# Shaping an antibody Fv against CowN

The target is the N(2)-fixation sustaining protein CowN from Azospirillum sp.

Target sequence: MDSFDAPDRYVSFKGIDCEGNSRRIIDRLHMHIDDPAKTNAFWERFRAKLAIAEDPLKRQADGLCLLCANIYYIADLFEEHDDEDGLAMLRQLEDECC

Starting Fv, numbered sequentially along each chain: VH: EVQLVESGGGLVQPGGSLRLSCAASGFIFLLRVLNWVRQAPGKGLEWVGQIDRPNKEITTHYAESVKGRFTISRDDSKNSLYLQMNSLKTEDTAVYYCARLRFTKKALDYWGQGTTVTVSS VL: DIVMTQTPLSLSVTPGQPASISCKSSQSLLDEDGDPHFNWVLQKPGQSPQRLIYETSKKDSGVPDRFSGSGSGTDFTLKISRVEAEDVGVYYCMQYLDVVTFGQGTKLEIK

Every structure here is predicted, and every verdict on binding is computed from those models rather than measured.

## CDR-H2 and CDR-L1

What happens when heavy-chain D52S is combined with light-chain L30V/D33Y? The variant is predicted to bind more weakly, so the starting design remains the incumbent. Heavy-chain S52 still touches target Y72 but lacks the aspartate's hydrogen bond. Light-chain Y33 lies against target F42 and R45, giving up a salt bridge to R45, while light-chain position 30 makes no lasting contact either way. The lost polar bonds may outweigh new contacts elsewhere, though no swap is isolated.

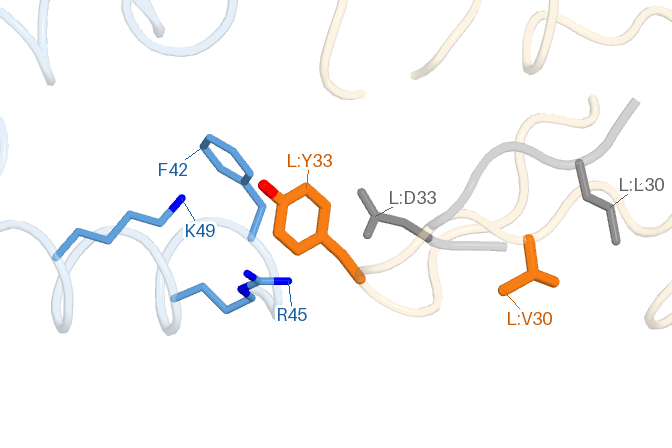
Light-chain L30V/D33Y is shown with target F42, R45 and K49, with old side chains gray, new ones orange and target residues blue. Each close-up shows one of several predicted models, with close polar atoms joined by dashes; the text follows the consensus of the predictions, so the two can differ.

How does heavy-chain P54L/N55F fare? It is predicted to boost binding and becomes the incumbent. The proline only grazes target E94, and the asparagine E94 and C98. In their place, leucine meets target A69, and phenylalanine covers C65, C68 and A69. Heavy-chain K56 also gains bonds to target E94 and D95. Burying a nonpolar helical patch probably helps, with the credit belonging to the pair.

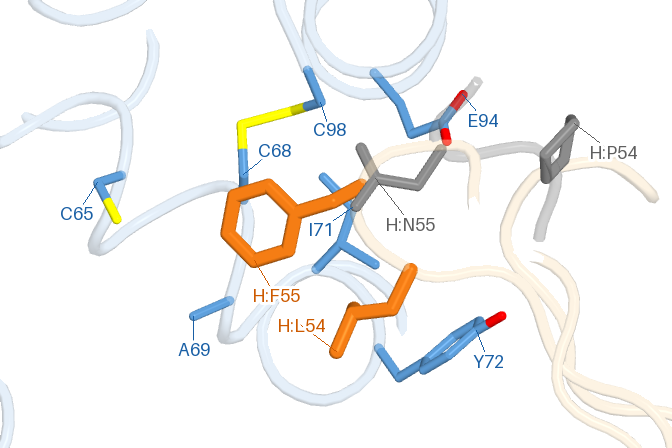
Heavy-chain P54L/N55F appears with target residues including C65, C68, A69 and E94.

## CDR-H3 and CDR-H2

Does adding a hydroxyl through heavy-chain F103Y matter? Predicted binding is essentially unchanged, and F103 stays. Either ring rests against target Y72 and Y73 while the backbone hydrogen-bonds to target D76. The hydroxyl finds no partner, and salt bridges gained nearby bring no evident benefit.

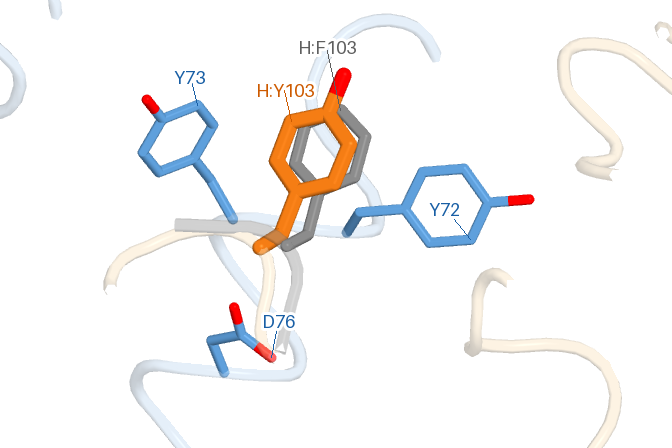
Heavy-chain F103Y is drawn with target Y72, Y73 and D76.

What about heavy-chain K56W/R102K? These swaps are predicted to diminish binding and are dropped. Tryptophan keeps contact with target D95 but cannot reproduce lysine's salt bridges to E94 and D95. At heavy-chain 102, the bridges shift from target D76 and E80 to E79 and E80, and heavy-chain R32 also loses its bridge to D76. Poorer charge pairing with this acidic surface is a plausible cause.

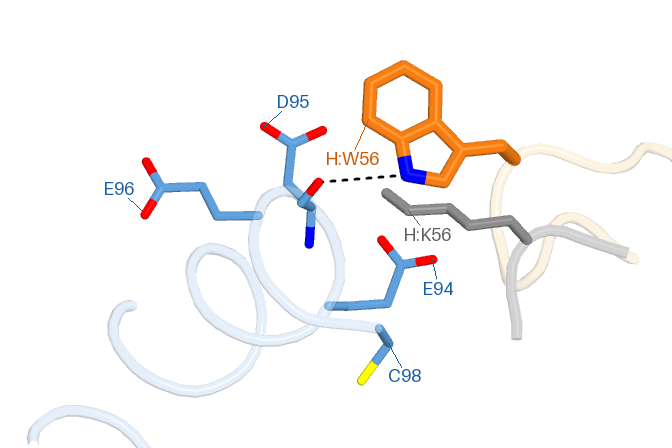
Heavy-chain K56W is shown with target E94, D95, E96 and C98.

What does heavy-chain T104L do? It is predicted to bind slightly more tightly and is carried forward. Threonine's side-chain hydrogen bond to target D76 disappears, but the backbone bond survives, and leucine reaches beyond target Y73 and D76 to W43 and L77. The added nonpolar contact seems to narrowly repay the lost bond.

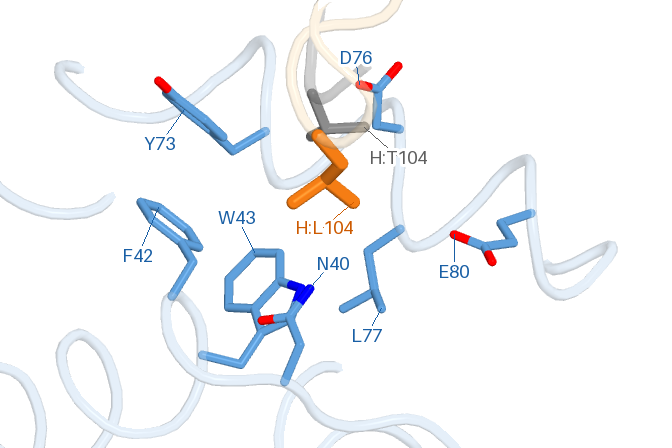
Heavy-chain T104L appears among target residues including W43, Y73, D76 and L77.

How is a hydroxyl received in heavy-chain F55Y? Binding is predicted to weaken, so F55 remains. Phenylalanine sits against target C68 and A69, whereas tyrosine touches F4 and C68 and hydrogen-bonds to the A69 backbone. Meanwhile, heavy-chain L54 loses target A69, and heavy-chain K56 loses its bridge to target E94. Accommodating the polar group may unsettle the loop.

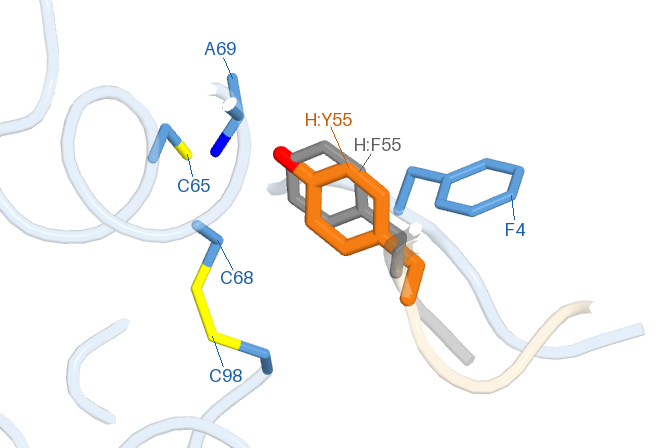
Heavy-chain F55Y is drawn with target F4, C65, C68, A69 and C98.

## CDR-H1 and CDR-L1

What follows when heavy-chain L30Q puts an amide in place of a hydrocarbon? The swap is predicted to boost binding and joins the incumbent. Leucine merely leans on target R91 and E94. Glutamine keeps the R91 contact and hydrogen-bonds to R91, E94 and D95. An amide both donates and accepts hydrogen bonds, which probably suits this patch of mixed charges.

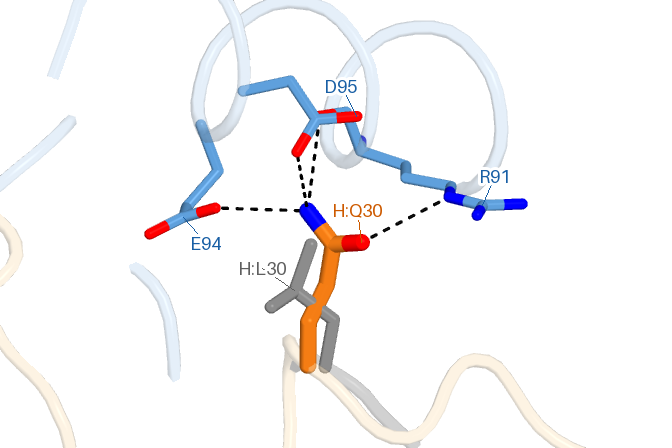
Heavy-chain L30Q is shown with target R91, E94 and D95.

Does light-chain D33Y/D35E shift the balance? Predicted binding holds about level, and neither swap is kept. The salt bridge to target R45 passes from light-chain D33 to E35, a position previously without stable contact. Light-chain Y33 lies along target R45 and hydrogen-bonds to it and to K49. Relocating the bridge looks like an even trade.

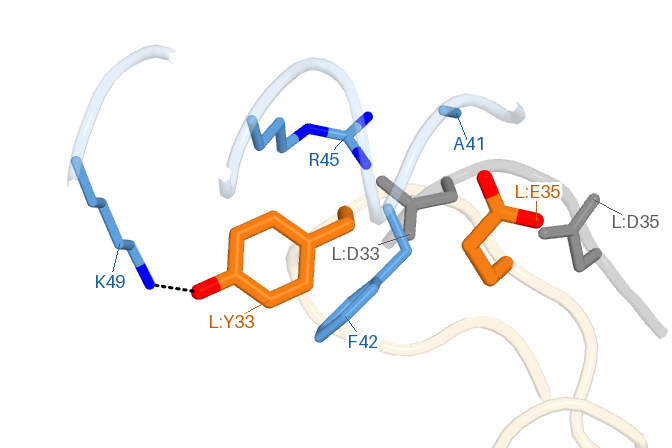
Light-chain D33Y/D35E appears with target A41, F42, R45 and K49.

## Heavy-chain loops along the target helices

What comes of introducing a charge with heavy-chain L104K? This variant is predicted to bind more weakly, and leucine stays. Lysine touches target F42 and Y73 but abandons W43, L77 and D76, including the backbone hydrogen bond. Despite the acidic residues nearby, this partly aromatic site appears to prefer an uncharged occupant.

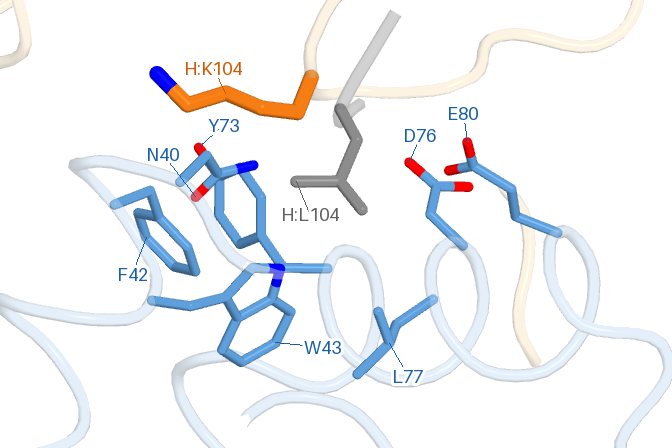
Heavy-chain L104K is drawn with target residues including F42, W43, Y73 and D76.

How does the larger side chain of heavy-chain L31W fare? It is predicted to diminish binding sharply and is discarded. Leucine nestles among target I71, A75, L90, R91 and E94. Tryptophan retains these, adds Y72 and L87, and hydrogen-bonds to E94, yet heavy-chain I28 and Q30 lose their hold on target R91. The bulky ring may displace its neighbors, although the contacts alone hardly explain so large a drop.

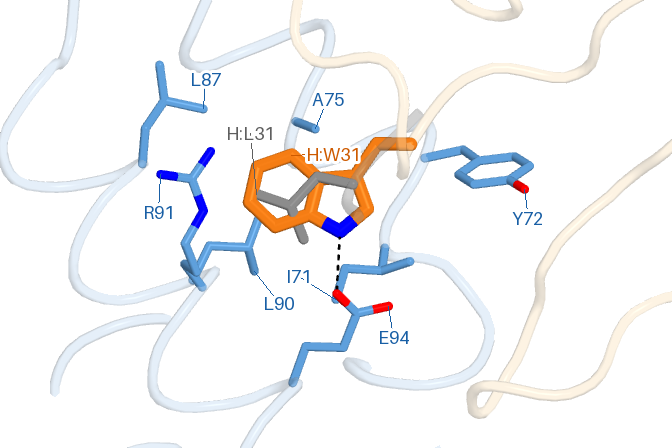
Heavy-chain L31W is shown among target residues including I71, A75, L90 and R91.

Where does heavy-chain R53K/L104T lead? Predicted binding barely moves, leaving the incumbent in place. Lysine preserves arginine's backbone hydrogen bond to target Y72 and its salt bridge to E94. Threonine gives up target W43 and L77 but recovers its side-chain bond to D76. This fits with leucine having only a small advantage.

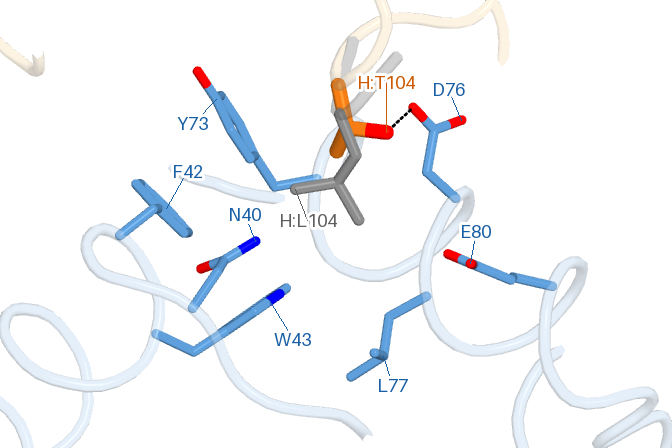
Heavy-chain L104T appears with target residues including W43, Y73, D76 and L77.

What about the smaller side chain of heavy-chain L31V? Weaker binding is predicted, so L31 is retained. Valine still touches target I71, A75 and E94 but falls short of L90 and R91, and other heavy-chain contacts slip too. Taken with the tryptophan result, this suggests a pocket sized for leucine.

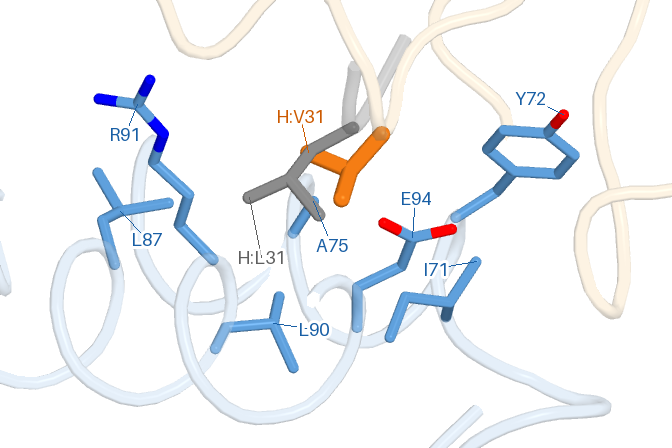
Heavy-chain L31V is drawn with target residues including I71, A75, L90 and E94.

Does heavy-chain Q30K change matters? It is predicted to bind about as tightly as the incumbent, which keeps glutamine. Lysine replaces the hydrogen bonds to target R91, E94 and D95 with salt bridges to the acidic pair, while still touching R91. Either form of polar pairing seems to serve.

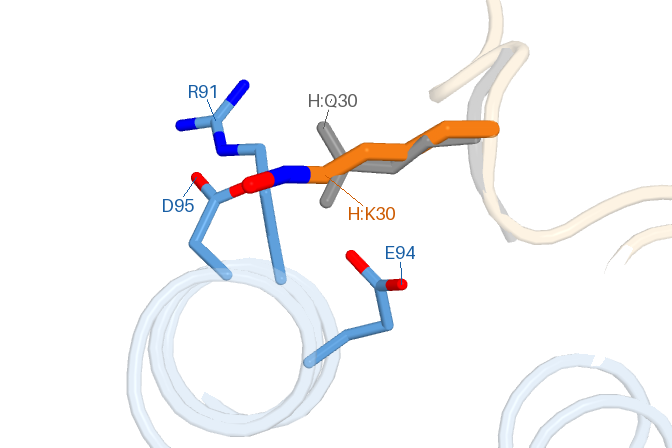
Heavy-chain Q30K is shown with target R91, E94 and D95.

## CDR-H2, CDR-H3 and CDR-L1

What happens when heavy-chain R53K/R102H accompanies light-chain D33Y? The combination is predicted to boost binding and becomes the incumbent. Heavy-chain H102 hydrogen-bonds to target D76 and E80, replacing arginine's bridges to D76 and E79. Heavy-chain K53 keeps the backbone bond to target Y72 but lacks the E94 bridge. Light-chain Y33 rests on target R45, whose salt bridge passes to light-chain D35.

Heavy-chain R53K and light-chain D33Y each appear in earlier neutral variants, which makes histidine a tempting explanation. They have different partners there, however, so no single swap can take the credit.

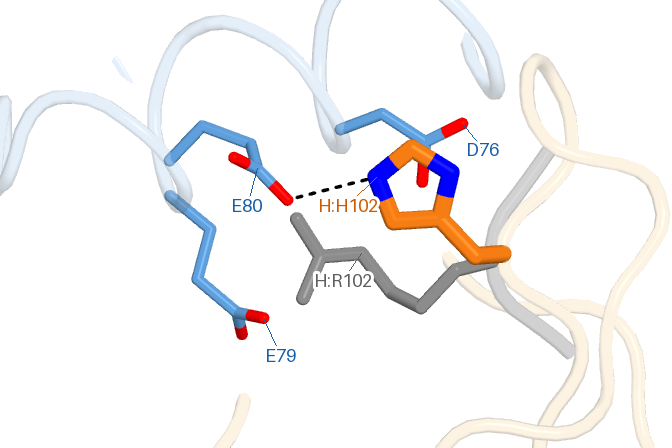
Heavy-chain R102H appears with target D76, E79 and E80.

## The whole interface

This last variant is the best overall and is predicted to bind far more tightly than the start, with a confidently modelled interface. It carries heavy-chain L30Q/R53K/P54L/N55F/R102H/T104L and light-chain D33Y.

Final sequence: VH: EVQLVESGGGLVQPGGSLRLSCAASGFIFQLRVLNWVRQAPGKGLEWVGQIDKLFKEITTHYAESVKGRFTISRDDSKNSLYLQMNSLKTEDTAVYYCARLHFLKKALDYWGQGTTVTVSS VL: DIVMTQTPLSLSVTPGQPASISCKSSQSLLDEYGDPHFNWVLQKPGQSPQRLIYETSKKDSGVPDRFSGSGSGTDFTLKISRVEAEDVGVYYCMQYLDVVTFGQGTKLEIK

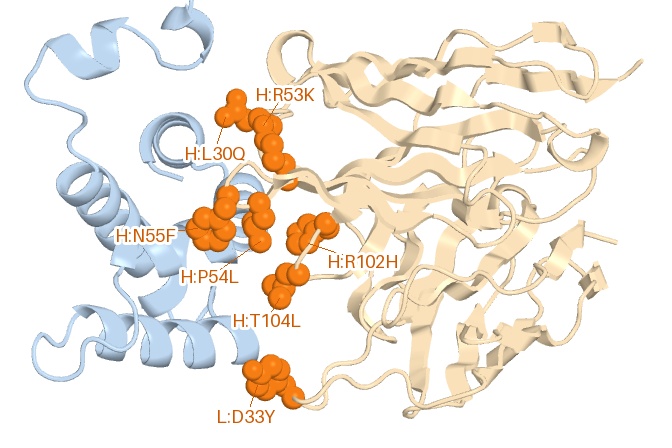
The final complex shows the target in pale blue and the binder in pale orange, with side chains that differ from the start as orange spheres.

The predictions favor a closely fitted nonpolar core supplied by the heavy chain. Its L31 fills the pocket by target I71, A75 and L90, and its L54 and F55 cover the stretch from target C65 to Y72. Heavy-chain 103 can be phenylalanine or tyrosine against target Y72 and Y73. At heavy-chain 104, leucine or, nearly as well, threonine preserves the backbone bond to target D76.

Around that core, the models favor polar partners. Glutamine or lysine at heavy-chain 30, along with heavy-chain K56, addresses the region of target E94 and D95. Heavy-chain R32, R100, H102 and K105 meet the acidic run of target D76, E79 and E80, and an acidic residue at light-chain 33 or 35 pairs with target R45.

The predictions argue against tryptophan or valine at heavy-chain 31, tyrosine at heavy-chain 55 and lysine at heavy-chain 104. Less certainly, because those swaps come in combinations, they discourage removing the charge of heavy-chain D52 or K56, or leaving target R45 without an acidic partner.